The target is a helix-turn-helix transcriptional regulator from Bacteroidota.

Target sequence: MKPPFLRRLLYFRRTLTRRLSQNGLTFRDLVKRIQEEVSKDLLKNSARSVAEIAFETGFSEQSAFSRAFKNWTNQSPLEFRKIR

Starting nanobody binder, numbered sequentially along its chain: QVQLQESGGGLVQAGGSLRLSCAASGSNIRFYIVGWYRQAPGKQREFVAISLLESTEYAGSVKGRFTISRDNAKNTVYLQMNSLEPEDTAVYYCNVALFNREYWGQGTQVTVSA

Predicted complex (target, then binder):
Amino acid sequence: MKPPFLRRLLYFRRTLTRRLSQNGLTFRDLVKRIQEEVSKDLLKNSARSVAEIAFETGFSEQSAFSRAFKNWTNQSPLEFRKIR
Amino acid sequence: QVQLQESGGGLVQAGGSLRLSCAASGSNIRFYIVGWYRQAPGKQREFVAISLLESTEYAGSVKGRFTISRDNAKNTVYLQMNSLEPEDTAVYYCNVALFNREYWGQGTQVTVSA
């Protein structure tokens, strides 16, 4: 069964697929961008733990989230949160 | 833990307008997919309108009459309903979803009299 978010994305399938194709992007690229943006927002603008953020953004383990986040931003989640 | 509170429903004559509001608390819903669904008596809940960032989609039966919008500063989603018809009578539900999380409001009744 698909996660609720992915089920809802199907309503946008025609228009979203067209926009992504025109820019050389895949549906998975969009999901990864949303994951990155939400993670950054929660790290800067909430007191949620890294573990909570990992699960809210669709990761089953904190370590997998931390690796993905570092790949996206070149910083660990805690490093990103501290810089301000 | 997002909590949703709908408001703005009521009784209106055919041809009239209503604006529904859905105030979210517990999390910033900026990146959530947000939407409106409705359920008339004896029917299945059906899609009305949905929004992600700047993209929107509508059920064919409401396109051109209903507009979904948001105010991120108030963490609130709206549904402007114009040119209402008796067939629009239903309980309207706000829904927000992000990855593995999904939240529903309690619903607000909209009744359109002939």

All structures and binding outcomes here were predicted by computation rather than measured.

## Variant 1: E57R

E57R, in the binder's CDR2, was predicted to impair binding. The glutamate had rested against the target's F12 and formed a hydrogen bond with its T15. With arginine, the complex could not be modelled reliably, so the new contacts were unknown. A long, positive side chain may have been unwelcome beside a target helix already rich in arginine. The starting sequence remained the working design.

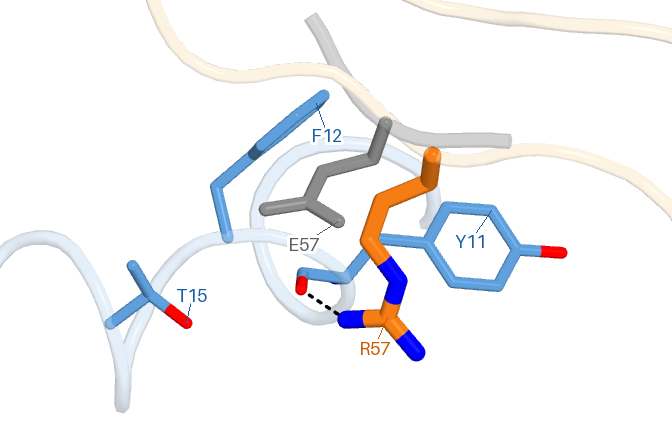
E57R beside target Y11, F12 and T15, with the old side chain in gray, the new one in orange and target residues in blue. Dashes in these pictures mark polar contacts in a single prediction; only those that persist from model to model count as bonds in the text.

## Variant 2: I50L + A97W

Pairing I50L in CDR2 with A97W in CDR3 had a negative predicted effect. Binder I50 had lain against target R8, Y11 and F12, and binder A97 against target P4. No dependable binding geometry emerged for the variant, and it was dropped. Tryptophan may have been too bulky for the space around the alanine, although this pair alone could not show which mutation was responsible.

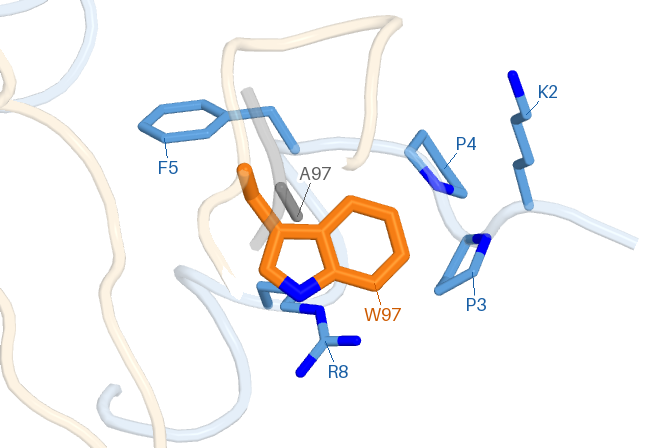
A97W with target P3, P4, F5 and R8.

## Variant 3: F31L + I50L

F31L in CDR1, together with I50L, left predicted binding about the same. L31 kept the phenylalanine's contacts with target E37 and V38 and added I34, while L50 met the same residues as the isoleucine had. Elsewhere, binder Y37 stopped packing against target R8, and the backbone hydrogen bond between binder F99 and target F5 disappeared. Neither mutation was kept. Since I50L was tolerated here, A97W became the likelier cause of the setback in variant 2.

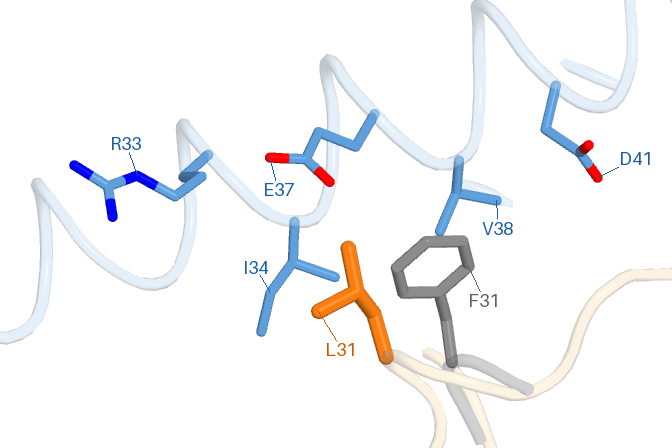
F31L near target I34, E37 and V38.

## Variant 4: I50Y

The predicted effect of I50Y was neutral. Tyrosine preserved the packing against target R8, Y11 and F12 and added a hydrogen bond to R8. However, binder A97 lost contact with target P4, and binder F99 lost its backbone bond to target F5, so gains and losses may have cancelled. The working design kept I50.

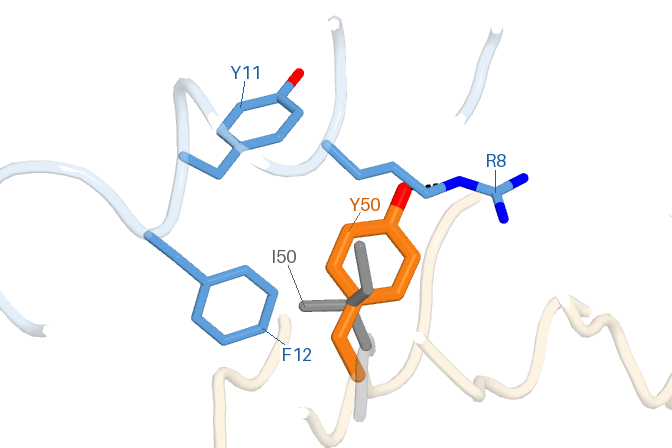
I50Y alongside target R8, Y11 and F12.

## Variant 5: F31T

F31T made little difference to predicted binding. The smaller threonine stayed against target E37 and exchanged V38 for I34, while the neighbouring binder residue R30 gained a salt bridge to E37. With both leucine and threonine tolerated, position 31 did not appear to need an aromatic ring. The mutation was not carried forward.

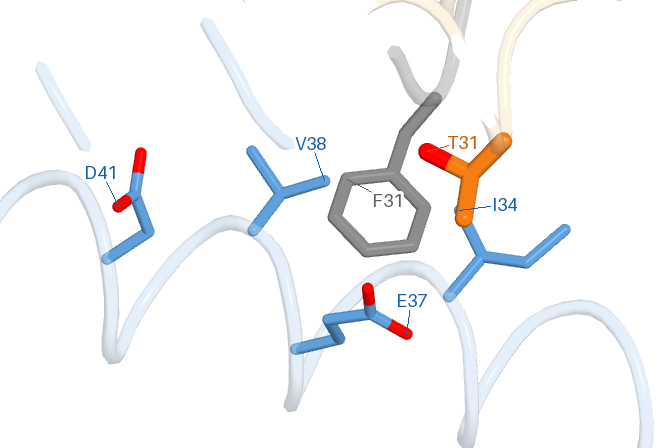
F31T with target I34, E37, V38 and D41.

## Variant 6: L52E + L98I

L52E in CDR2 plus L98I in CDR3 was predicted to impair binding severely. Both leucines had made hydrophobic contacts, L52 with target F12 and L98 with target F5 and V38. The variant could not be placed on the target with any certainty and was discarded. Burying a carboxylate against an aromatic ring is generally costly, which made L52E a plausible cause, but the different branching of isoleucine could also have disturbed the fit at position 98.

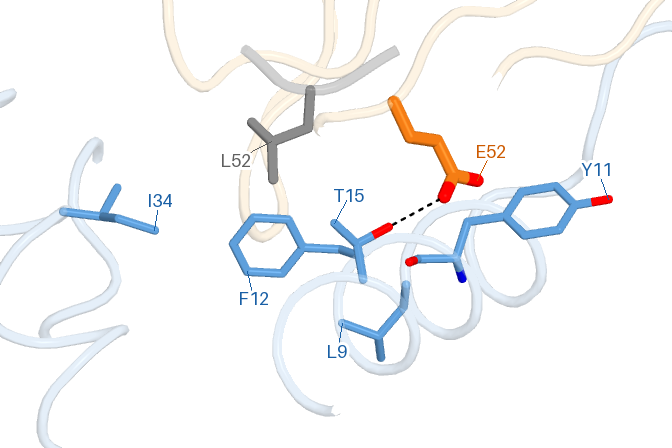
L52E among target L9, Y11, F12, T15 and I34.

## Variant 7: N95R

With N95R in CDR3, predicted binding was essentially unchanged. The asparagine had hydrogen-bonded to target R8, whereas arginine packed against it, bringing like charges together. In the binder's framework, Y37 lost its hold on target R8, and F47 parted from target Y11. New interactions may have compensated: binder Y32 and Y103 hydrogen-bonded to target E56, and binder E54 formed a salt bridge with target R19. N95 stayed in the working design.

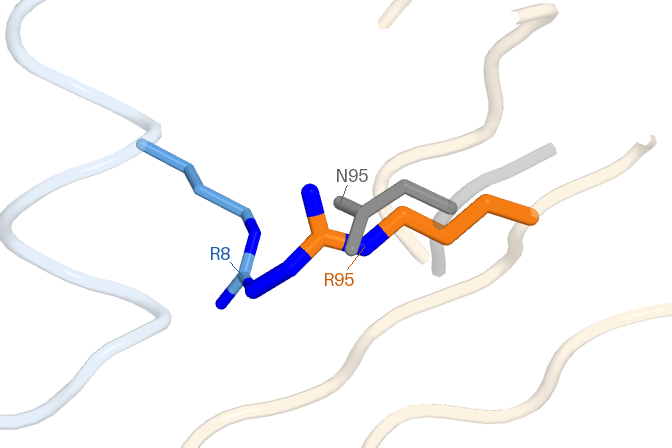
N95R next to target R8.

## Variant 8: G26L

G26L in CDR1 had a neutral predicted effect. Glycine had only grazed target R48, and leucine found no consistent partner on the target. A larger hydrophobic side chain generally helps only if it has a surface to cover, which this one apparently lacked. It was not retained.

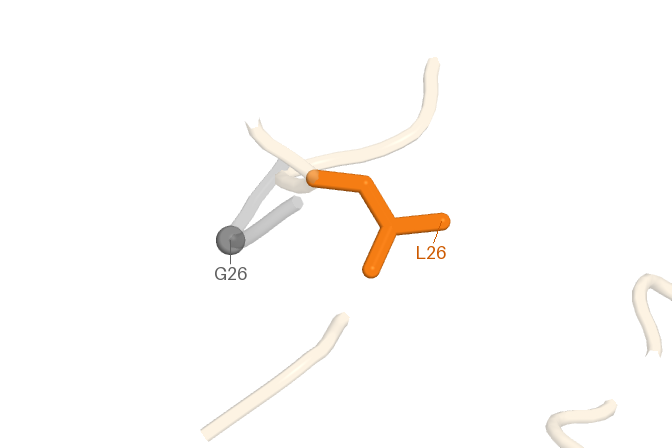
G26L, with the old binder laid onto the new pose and no target residue near enough to be drawn.

## Variant 9: N100S

N100S in CDR3 was predicted neither to improve nor to impair binding appreciably. The asparagine had brushed target P3, P4, F55 and G58, and serine kept only the faint contacts with the prolines. The adjacent binder residue F99 also stopped packing against target F5. Position 100 seemed to contribute little directly, and the working design was left as it was.

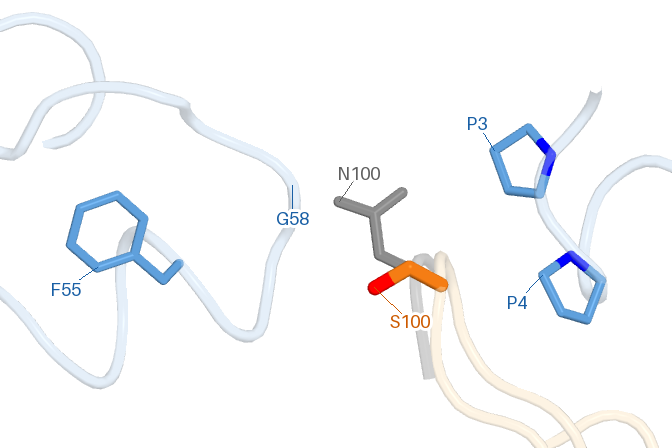
N100S near target P3, P4, F55 and G58.

## Variant 10: F31T + L98Y

The predicted effect of F31T + L98Y was negative. Binder F31 had contacted target E37 and V38, and binder L98 had contacted target F5 and V38, but the new complex was too uncertain to interpret. Because F31T alone had been neutral, suspicion fell on L98Y or on the combination. Tyrosine, larger and tipped with a hydroxyl, may have fitted poorly where leucine had sat. The pair was set aside.

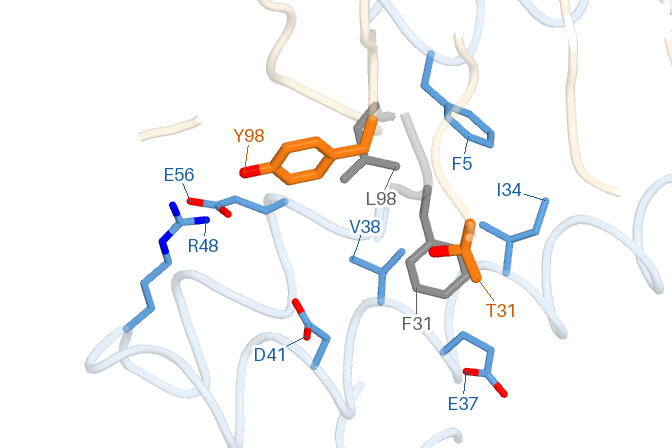
L98Y and F31T with target F5, I34, E37 and V38.

## Variant 11: S55L

S55L in CDR2 was predicted to improve binding. Serine had touched only F12 of the target, whereas leucine also reached L16 and R19. These residues lay on successive turns along one face of a helix, and the longer, nonpolar side chain probably covered hydrophobic surface that serine had left exposed. S55L entered the working design.

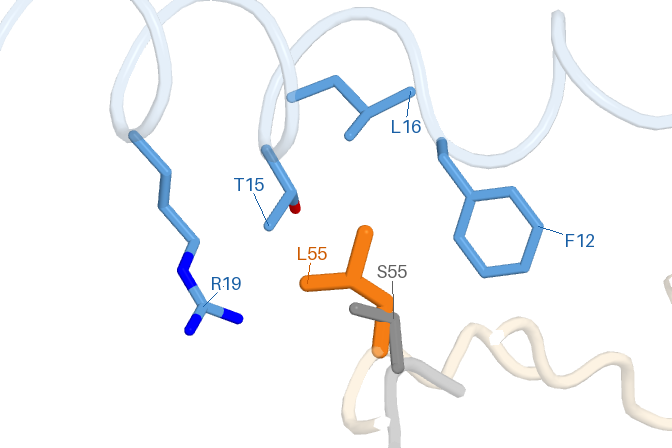
S55L beside target F12, T15, L16 and R19.

## Variant 12: L52F + A97M

Adding L52F in CDR2 and A97M in CDR3 had a positive predicted effect. F52 kept the leucine's contact with target F12 and extended to L9 and I34, spanning two target helices. M97 kept the alanine's contact with target P4 and extended to F5 and R8.

The fuller packing apparently outweighed some losses: binder L55 no longer met target R19, and the hydrogen bonds from binder E57 to target T15 and from the binder's F99 backbone to target F5 were gone. Flexible methionine may have fitted where rigid tryptophan could not, but neither mutation was tested alone, so the gain belonged to the pair. Both joined S55L in the working design.

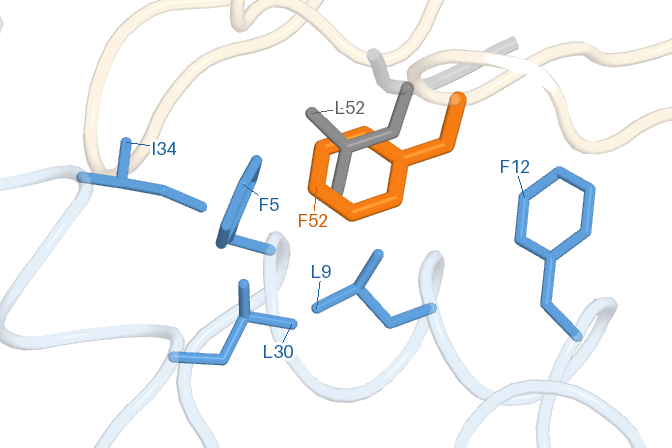
L52F among target F5, L9, F12, L30 and I34.

## Variant 13: L55E + F99L

L55E in CDR2 combined with F99L in CDR3 was predicted to impair binding. In the working design, L55 lay against target F12, T15 and L16; glutamate kept F12 and traded the others for a salt bridge with R19. F99 had been surrounded by target F5, I34, Q35, T57 and G58, while leucine reached only F5, V31 and T57. Binder L98 also lost target F5, although binder Y32 gained a hydrogen bond to target E56 and binder F52 reached target L30. Reduced packing at either mutated site could have explained the result, and the pair was rejected.

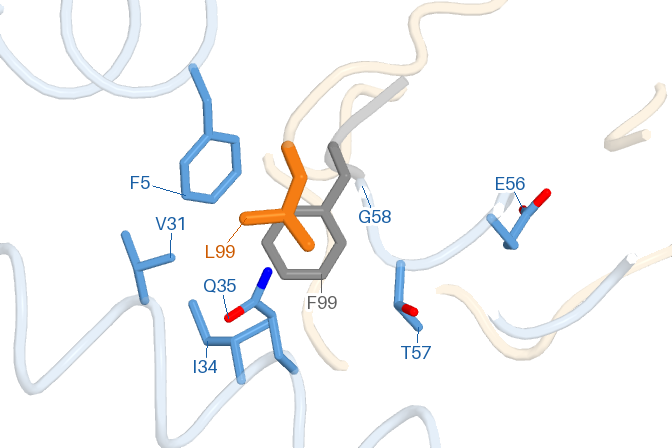
F99L with target F5, V31, I34, Q35, T57 and G58.

## Variant 14: F99L

On its own, F99L also had a negative predicted effect. Leucine held on to target F5 and T57 but gave up I34, Q35 and G58. Hydrophobic character alone seemed insufficient here, probably because the broad phenyl ring was needed to span the site. This mutation could account for a decline in variant 13, leaving the separate effect of L55E unresolved. F99 was retained.

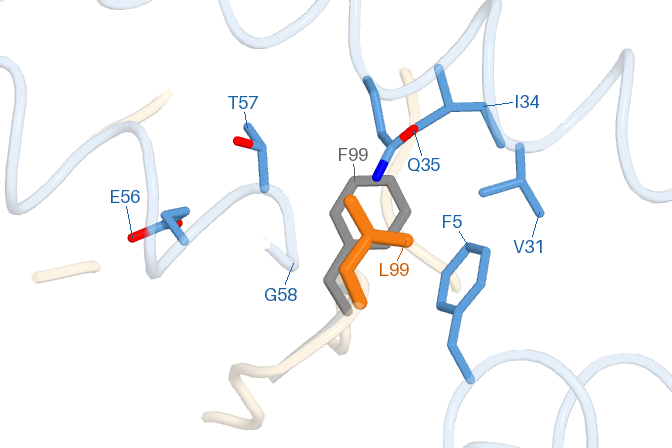
F99L near target F5, I34, Q35, T57 and G58.

## Variant 15: I33S + E57S

I33S in CDR1 plus E57S in CDR2 was predicted to impair binding. I33 had packed against target F5, R8 and L9, and serine replaced all of this with a hydrogen bond to R8. S57 stayed on target F12 and added Y11. Binder F52 picked up target L16, and binder F99 picked up target V31 and E56, evidently without making up the difference. The lost hydrophobic packing at position 33 was the likelier cause, though the mutations were not separated. Neither was kept.

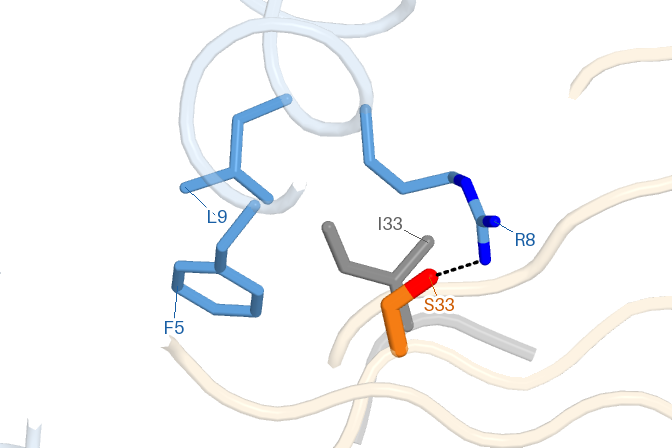
I33S beside target F5, R8 and L9.

## Variant 16: L53R

L53R in CDR2 was predicted to improve binding greatly. The leucine had made no lasting contact with the target, whereas arginine formed a salt bridge with target E37. One helical turn further along, target D41 gained a salt bridge with binder R30 and a contact with binder F31. The packing shifted too, as F31 left target I34 and binder F99 lost target G58 but gained V31. The benefit probably came from turning an idle position into a partner for the acidic face of this helix. L53R was carried into the working design.

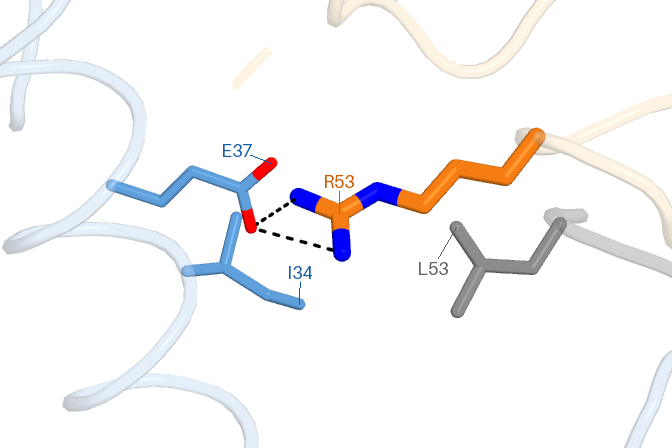
L53R with target I34 and E37.

## Variant 17: F99L

Tried again with R53 present, F99L still had a negative predicted effect. Phenylalanine had contacted target F5, V31, I34, Q35, V38 and T57, and leucine fell short of the valines. The hydrogen bond from binder S27 to target R48 and the salt bridge from binder R30 to target D41 were also lost. Binder L55 gained contact with target T15, and binder N100 hydrogen-bonded to the backbone of target F55, but these apparently could not replace a well-filled site. The mutation was dropped.

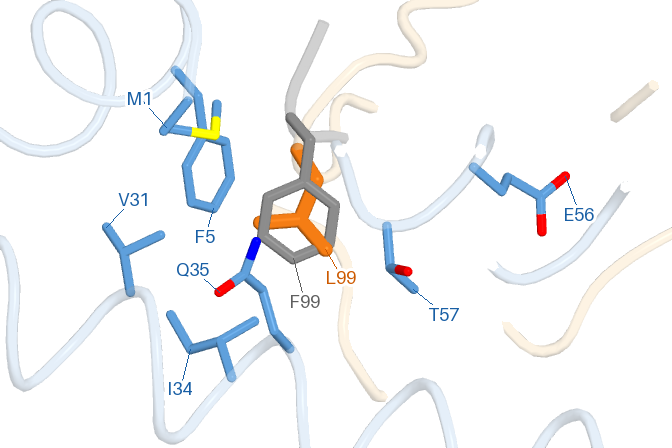
F99L among target F5, V31, I34, Q35 and T57.

## Variant 18: F99S

For F99S, the predicted effect was strongly negative. The ring that had lain among target F5, V31, I34 and V38 gave way to a small polar group, and no trustworthy arrangement of the complex was found. The decline from phenylalanine to leucine to serine suggested that both size and hydrophobicity mattered at this position. The working design kept F99.

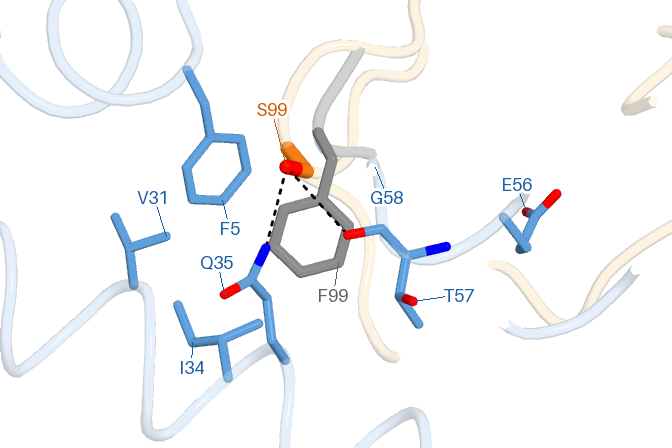
F99S with target F5, V31, I34, Q35 and T57.

## Variant 19: R101L

R101L in CDR3 left predicted binding roughly where it was. Arginine had rested against target E56 without forming a salt bridge, and leucine kept that contact while adding target F55. The positive charge therefore seemed dispensable here, despite the acidic neighbour. The mutation was not adopted.

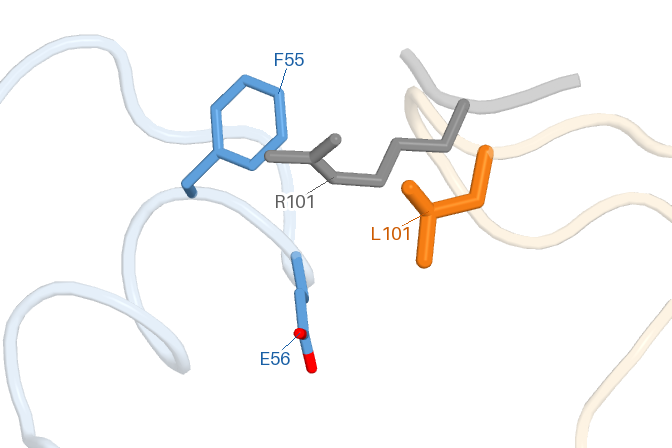
R101L next to target F55 and E56.

## The final design

The best design overall was variant 16, which carried L52F + L53R + S55L + A97M. It was predicted to bind far better than the starting nanobody, and its interface was modelled with confidence.

Final sequence: QVQLQESGGGLVQAGGSLRLSCAASGSNIRFYIVGWYRQAPGKQREFVAISFRELTEYAGSVKGRFTISRDNAKNTVYLQMNSLEPEDTAVYYCNVMLFNREYWGQGTQVTVSA

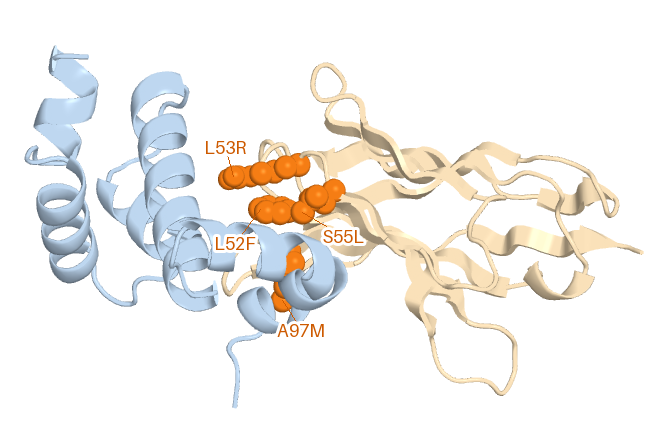
The whole final complex, with the target in pale blue, the binder in pale orange and the side chains that differ from the start as orange spheres.

## What this target wants from a binder

The predictions favored thorough hydrophobic coverage of target F5, L9, F12, I34 and V38. The clearest requirement was at binder position 99, where phenylalanine outperformed leucine repeatedly and serine by a wide margin. Binder I33 and L98 also appeared to need their aliphatic side chains, though that evidence came from paired mutations. Extending the coverage helped, with leucine at 55 and with phenylalanine at 52 and methionine at 97 taken together.

Around this core, the predictions favored complementary charges, above all arginine at binder position 53 facing target E37. The final model also paired binder R30 with target D41, and binder E54 and E102 with target R19 and R8, respectively. Binder positions 26, 31, 50, 95, 100 and 101 accepted the substitutions tried without a clear gain.

The changes to avoid were shrinking binder F99 and placing arginine at 57. Less certainly, the predictions also argued against polar or charged side chains at 33 and 52, and against bulky aromatics at 97 and 98.